# Reading the interface of a minibinder and a bacterial protein

The target is a glycoside hydrolase domain-containing protein from Alistipes finegoldii.

Target sequence: ENGGCWDKATETHLAKEGDRTVTGWRHSTGWAKDQRVYFAAEFSKPFEKFETIGDNYARASFRTTDGEQVSLKVALSPVSVEGARENLAAELPGWDFEETAKAADKAWNDELSKVKITTADETARRIFYTALYHTMIAPSLFCDVNGDYYGSDHAIHRNADFTNYTTFSLWDTYRAAMPLMTVLHPERMADIVQTMLTISDEQGRLPVWHLWGNETDCMV

Starting minibinder, 64 residues: GRDDVQVIQDPRRRSPLIRITNRLDEDVVVDVLFGGIRFRIIASFDPGERRIDVEIDLTPEHHH

The predicted pose of the binder on its target:
């Protein structure tokens, strides 16, 4: 089974920074014309060995003892490696896995618990909560913590005062999801609406199917 | 298996946290993908020498 979207990398880069960090980026084209992701990946201990092949592959190696744990923090940015570093520092400043897991579980439970359905039909219940989960992973964040984002005009916009999103679809669940999100998350919905209006200013029309900060031409 | 690699993703964040546990009783290979980047985690069991390798691949092939 394919694990990713159709795309073709147009430029890549990665490099070691210090003794435990890897940074880099990939630009690609696929369903979206100009897909950009920048990353910073930090390990909880220094590399024993770090090897690269070309600009697109690295292997980080660690010697461990029985039961030893190695953690990896990864931050993504649609803007820059520096943006990815800043996102990492702001969102995951430490290594407390249990505290981070507890906060994430609470966040997911809080989101999924906002709608409670009563039914004896376990299949219907499972379908409903699966659909609700999908509405919470799209549209997805498409900006740095400082507000910087990559616009539909293919330009970097600095310090936006709204949270930029991508991954918009007019697929059936999208229509139902937006009214629901207006009730459950009015502040997020305001940012989503502002994102759509900003896209209209940048590309001359509202988004239909928007990925990686690009409007795609899906005629199906 | 997959219990040796734990991924935490907070829906309000853009930064996953991954924990890899090197256990005595099996070799592990797990792929984790973010933003089209493949992190392949390889935890090798070898009495007396245990290793974790993480491959970062910016041009992963389509699966099959």
């Amino acid at each position: 089974e394919n694990g990713g979207c159709w795309d073709k990398a147009t430029e890549t880069h990665l490099a070691k920074e210090g003794d435990r960090t890897v940074t880099g980026w990939r630009h690609s084209t696929g369903w979206a014309k100009d897909q950009r992701v920048y990353f910073a990946a930090e390990f909880s201990k220094p590399f024993e060995k770090f090897e690269t092949i070309g600009d697109n592959y690295a292997r980080a190696s660690f010697r461990t003892t029985d039961g030893e744990q190695v953690s990896l923090k990864v931050a993504l940015s649609p803007v820059s490696v520096e943006g990815a570093r800043e996102n990492l520092a702001a969102e995951l400043p430490g290594w407390d896995f249990e505290e981070t897991a507890k906060a994430a579980d609470k966040a997911w439970n809080d989101e999924l618990s906002k709608v409670k359905i009563t039914t004896a039909d376990e299949t219907a219940r499972r379908i409903f909560y699966t659909a609700l989960y999908h509405t919470m992973i799209a549209p997805s964040l498409f900006c740095d913590v400082n507000g910087d984002y990559y616009g539909s005009d293919h330009a970097i916009h600095r310090n936006a005062d709204f949270t930029n999103y991508t991954t918009f679809s007019l697929w059936d669940t999208y229509r139902a999801a937006m009214p629901l999100m207006t009730v459950l998350h009015p502040e997020r919905m305001a940012d989503i609406v502002q994102t759509m209006l900003t896209i209209s200013d940048e590309q001359g029309r509202l988004p239909v199917w928007h990925l990686w900060g690009n409007e795609t031409d899906c005629m199906v | 298996g997959r219990d040796d690699v734990q991924v935490i993703q907070d829906p309000r964040r853009r930064s996953p946290l991954i924990r890899i546990t090197n256990r005595l009783d099996e070799d592990v290979v797990v792929d984790v993908l973010f933003g089209g980047i493949r992190f392949r985690i390889i935890a090798s069991f070898d009495p007396g020498e245990r290793r974790i390798d993480v491959e970062i691949d910016l041009t992963p092939e389509h699966h099959h």

At the site, binder strands around positions 17–21 and 50–57 pair with target strands around Val70 and Ala60, respectively. The binder loop at positions 9–16 meets the target helices bearing Glu91 and Trp108.

All structures and binding effects here are computed predictions, not experimental measurements. Substitutions are always in the binder, and each design is compared with the best so far, called the working design.

## The paired strands and their flanks

What does Leu17→Phe do to the starting design?

Prediction: Affinity is expected to be higher, and this becomes the working design. On its strand, Phe17 keeps leucine's contacts with target Lys73, Phe97 and Thr100 and also reaches Leu92 and Trp95. The larger ring probably fills this mostly hydrophobic patch more completely.

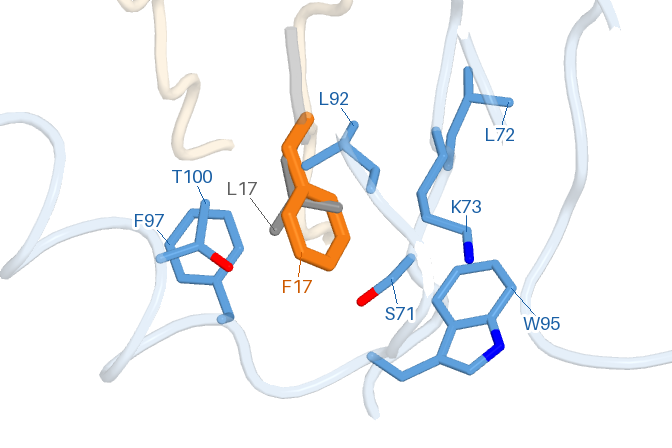
Leu17→Phe, with the old side chain gray, the new one orange, and target residues including Leu92, Trp95 and Phe97 blue. Each close-up shows one of several predicted models, with close polar atoms joined by dashes; only those that persist from model to model count as bonds in the text.

How does Arg19→Glu + Phe34→His + Ile56→Val fare?

Prediction: Modelled affinity is lower, so the set is dropped. Among these strand residues, Glu19 loses the salt bridge to target Glu98, His34 loses target Val74, and the shorter Val56 loses target Val22. Either the charge reversal or the thinner hydrophobic packing could be responsible.

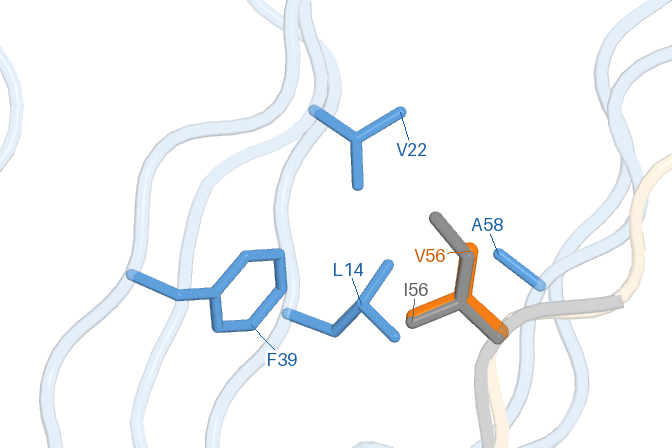
Ile56→Val beside target Val22, Phe39 and Ala58.

What follows from Arg13→Glu + Ile20→Met + Asp53→Pro?

Prediction: The combination is predicted to be severely damaging and is discarded. Met20 gains packing against target Phe43 and Val70, but Glu13 brings a negative charge near target Glu91 and loses the hydrogen bond to its backbone. Pro53 gives up the hydrogen bond to target Ser61 and, lacking a backbone NH, may distort its strand.

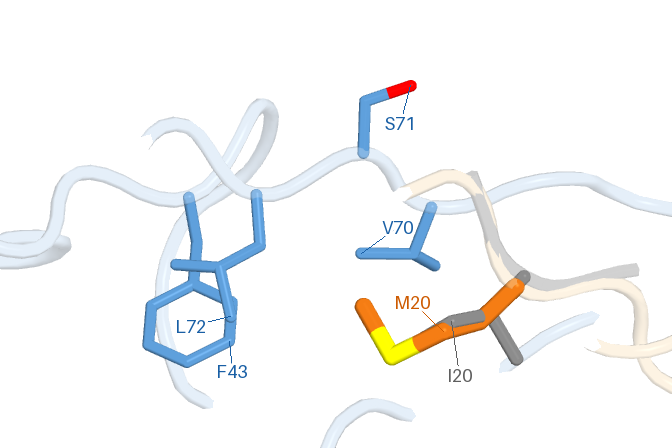
Ile20→Met with target Phe43 and Val70.

What about Arg13→Met + Asp53→Phe + Leu58→Gln?

Prediction: These are predicted to be tolerated, and the working design stays. Met13 and Phe53 lose hydrogen bonds to target Glu91 and Ser61 but rest against those residues. In its loop, Gln58 loses target Phe39 while bonding to the backbones of target His13, Trp25 and Asp55, which may compensate.

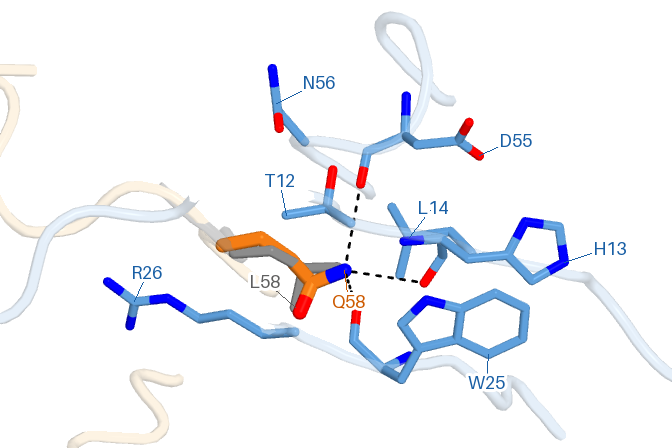
Leu58→Gln among target His13, Trp25, Asp55 and Asn56.

Does Arg19→Thr + Leu24→Ala + Pro60→Asn make a difference?

Prediction: Computed affinity is about the same, and none is kept. Thr19 still touches target Phe97 but forms no salt bridge to Glu98, suggesting that the bridge is dispensable. Binder loop positions 24 and 60 have little target contact before or after.

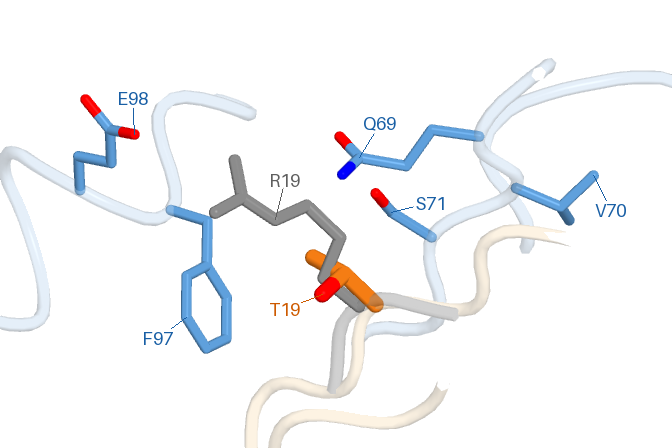
Arg19→Thr near target Gln69, Phe97 and Glu98.

How does the interface respond to Arg12→Lys + Arg51→Leu + Leu58→Ile?

Prediction: Predicted affinity is lower, and the working design stands. Lys12 gains a salt bridge to target Glu111, but Leu51 loses the one to target Glu48. Ile58 loses packing against target His13 and Phe39 without the hydrogen bonds glutamine supplied. Either loss might outweigh the gain.

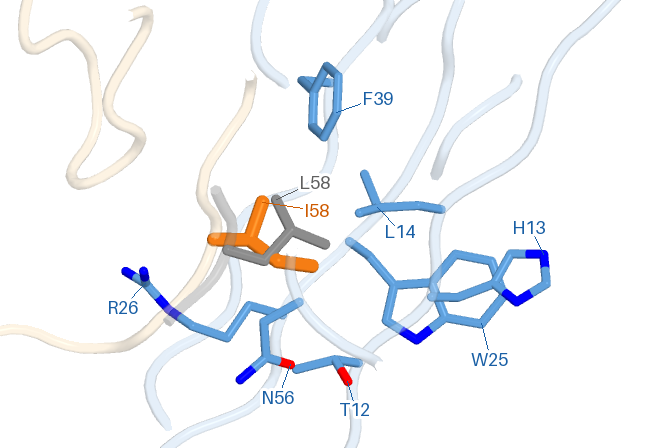
Leu58→Ile with target His13, Leu14 and Phe39.

## The loops and strand ends

What happens with Ser15→Val + Asn22→Asp + Asp53→Glu?

Prediction: The set is predicted to be advantageous and joins Phe17 in the working design. Val15 gives up hydrogen bonds to target Glu91 and adds packing against Lys73 and Leu88, a plausible fit for a nonpolar side chain. Asp22 settles against the target loop from Thr64 to Glu68 despite nearby Asp66, and the longer Glu53 forms a salt bridge with target Arg59. The credit cannot be divided among them.

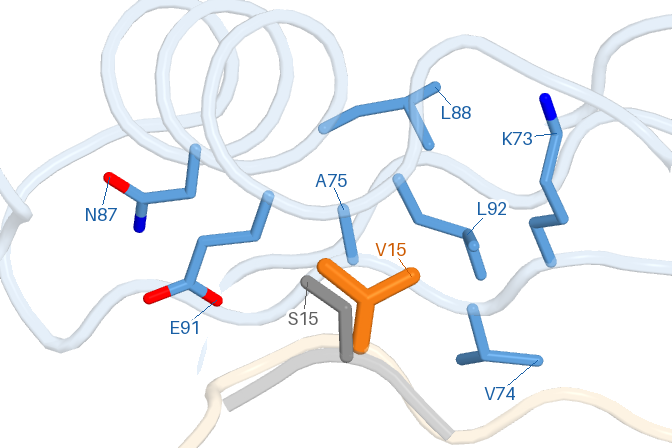
Ser15→Val amid target Lys73, Ala75, Leu88 and Leu92.

What does Ile52→Leu do alone?

Prediction: It is predicted to be neutral and is not adopted. Leu52 loses contact with target Thr64 but preserves packing against Val70 and backbone pairing with Phe62, which appears to suffice.

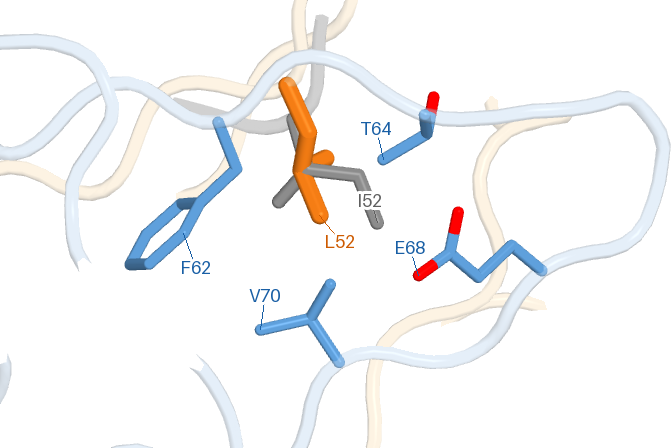
Ile52→Leu beside target Phe62, Thr64 and Val70.

And Ile52→Leu + Glu61→Thr + His62→Lys?

Prediction: Expected affinity holds steady, as does the working design. Leu52 behaves as before, and Lys62 only grazes the target. Thr61 loses the salt bridge to target Arg26 and the hydrogen bond to Ala9, so these tail contacts seem to matter little.

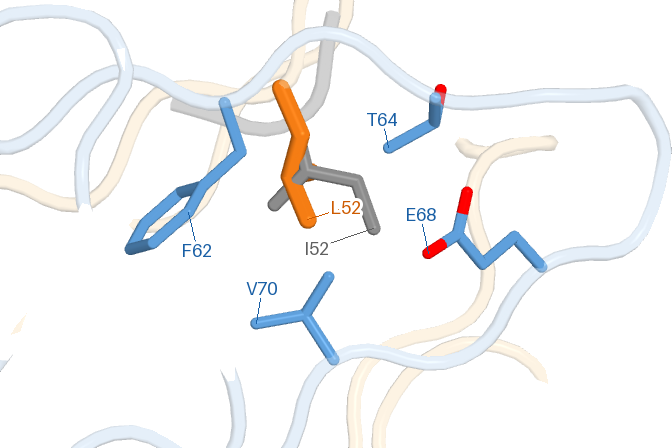
Ile52→Leu with target Phe62, Glu68 and Val70.

Where does Gln6→Met + Glu55→Val + Asp57→Trp lead?

Prediction: All three together are predicted to be tolerated, but are not retained. Met6 touches target Phe97 as glutamine did. Val55 loses a hydrogen bond to target Tyr57 while Trp57 packs against that ring, possibly an even trade along this strand.

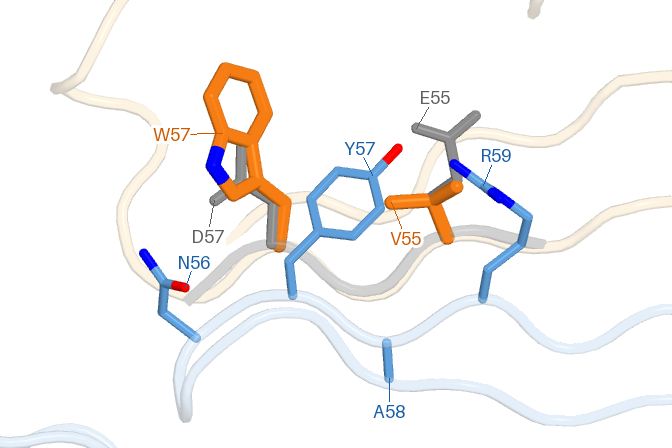
Glu55→Val + Asp57→Trp alongside target Tyr57 and Arg59.

What is the effect of His62→Asn?

Prediction: Modelled affinity is essentially unchanged, and histidine stays. Neither side chain makes a lasting target contact from this tail position, which probably explains the result.

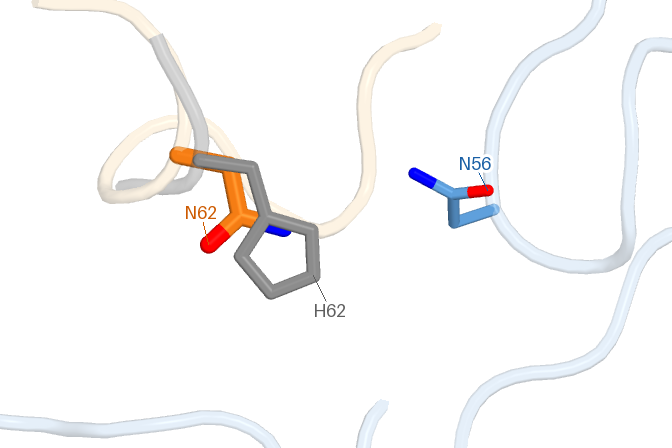
His62→Asn shown with target Asn56.

How does Asp10→Thr + Asp22→Asn + Glu61→Arg compare?

Prediction: It is predicted to be damaging and is set aside. Thr10 gains a hydrogen bond to target Glu91, but Asn22 loses packing against target Thr64, Asp66 and Gly67, and Arg61 lets go of target Ala9 and Arg26. Because losing the Glu61 contacts was tolerated earlier, the cause may lie at binder position 10 or 22, or in the added positive charge.

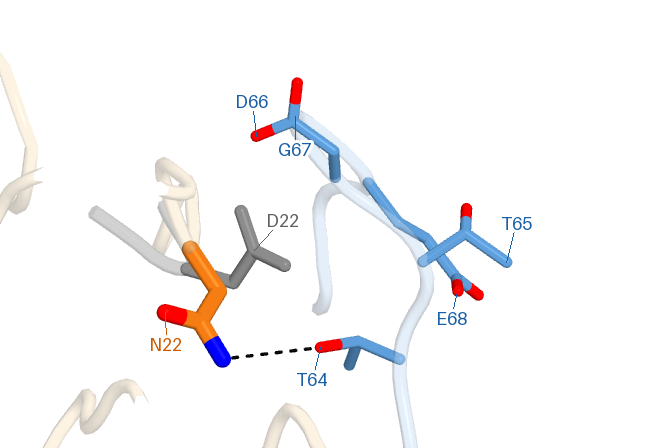
Asp22→Asn at the target loop from Thr64 to Glu68.

## The helical face and the rim

What comes of Ile8→Val + Asp10→Leu + Glu53→Asp?

Prediction: Computed affinity is similar, so nothing is carried forward. Val8 retains target Phe97, Thr100 and Ala101, and Leu10 lies against target Ala103 and Ala104. Asp53 loses the salt bridge to target Arg59, which either contributes little or is offset by the new packing.

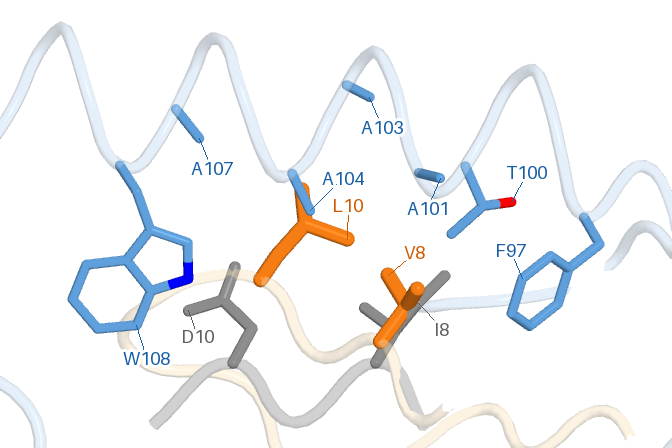
Ile8→Val + Asp10→Leu along target Phe97, Ala101, Ala103 and Ala104.

Does Arg23→Glu + Arg38→His + Glu55→Arg shift the balance?

Prediction: The set is predicted to be tolerated, leaving the working design in place. Glu23 replaces a salt bridge to target Asp66 with a like-charge pairing, His38 loses target Cys5 and Trp6, and Arg55 loses the hydrogen bond to target Tyr57. The contacts do not explain why this costs so little.

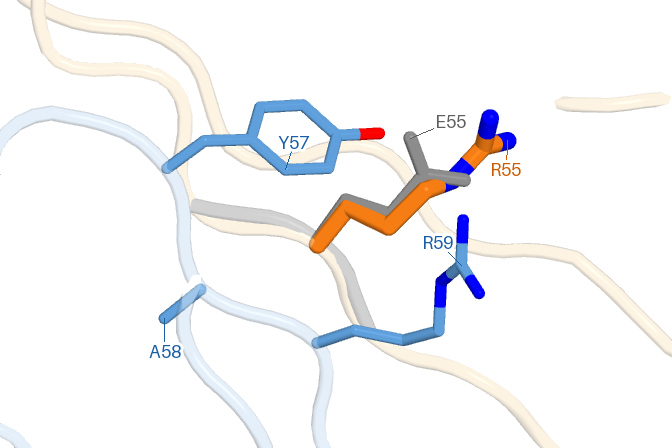
Glu55→Arg next to target Tyr57 and Arg59.

What does Asp10→Leu + Arg13→Asn + Thr59→Leu bring?

Prediction: No clear change in affinity is expected, and the set is not kept. Leu10 again meets target Ala103 and Ala104, and Asn13 bonds to the backbone of target Glu91. Leu59 exchanges a hydrogen bond to target Asn56 for packing against Thr12. These loop positions appear accommodating.

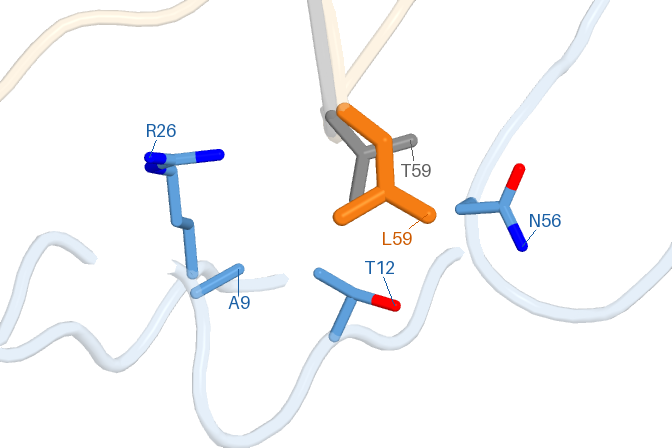
Thr59→Leu near target Thr12 and Asn56.

How does Arg14→Glu + Val32→Ile + Ile52→Asp turn out?

Prediction: Predicted affinity is far lower, and the design is rejected. Binder Arg14 forms a salt bridge with target Glu91 and hydrogen bonds with the backbones of Leu76 and Cys143, whereas Glu14 merely touches target Leu141. Ile32 loses target Leu76, and Asp52 keeps its strand pairing but loses target Val70. The charge reversal and the acid at a hydrophobic contact are both plausible causes.

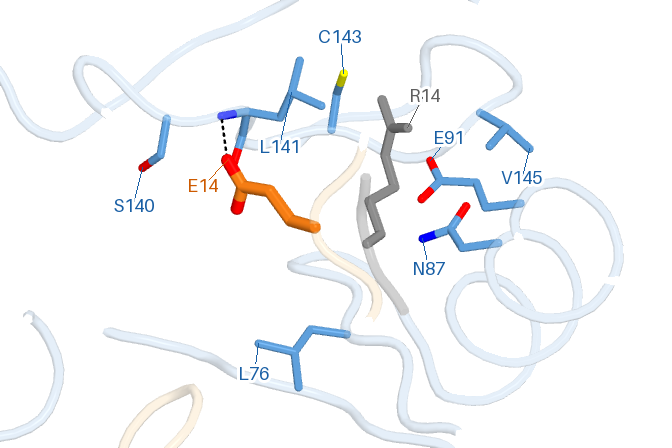
Arg14→Glu among target Leu76, Glu91, Leu141 and Cys143.

What does Arg23→Asp do?

Prediction: It is predicted to be tolerated, and arginine remains. The salt bridge to target Asp66 disappears with no steady contact in its place, suggesting that this loop pairing adds little.

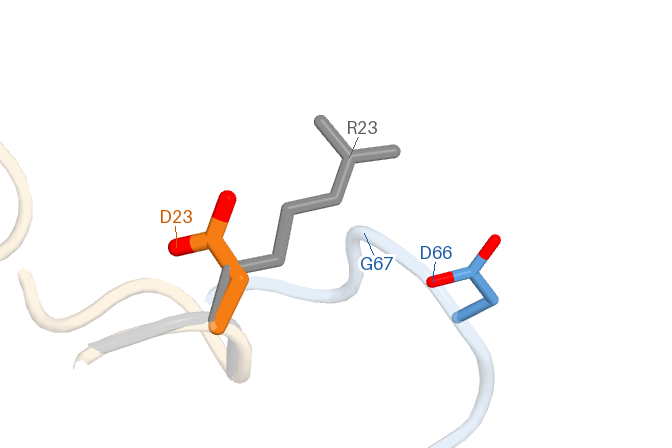
Arg23→Asp with target Asp66 and Gly67.

## The whole interface

The best design carries Ser15→Val + Leu17→Phe + Asn22→Asp + Asp53→Glu. Its predicted affinity is far higher than that of the start, and its interface is modelled with confidence.

Final sequence: GRDDVQVIQDPRRRVPFIRITDRLDEDVVVDVLFGGIRFRIIASFDPGERRIEVEIDLTPEHHH

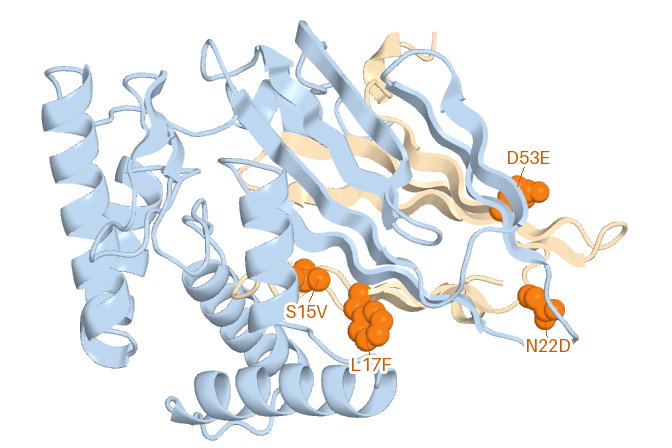
The final complex, with the target pale blue, the binder pale orange and the substituted side chains as orange spheres.

The predictions favor a binder that pairs with both target strands and fills the hydrophobic surface beside them. Phenylalanine at binder position 17 is the clearest preference, since it helps on its own. Val15, Asp22 and Glu53 are favored as a group, though a design returning to Asp53 does about as well.

Combined substitutions suggest keeping binder Arg14 against target Glu91, a hydrophobic isoleucine or leucine at binder position 52, and, more tentatively, binder Phe34, Arg51, Ile56 and Leu58. Binder positions 23, 55 and 62 accept varied side chains.

The predictions disfavor combinations that put acids at binder positions 13 or 14 near target Glu91, or proline at 53 or aspartate at 52 in the paired strand.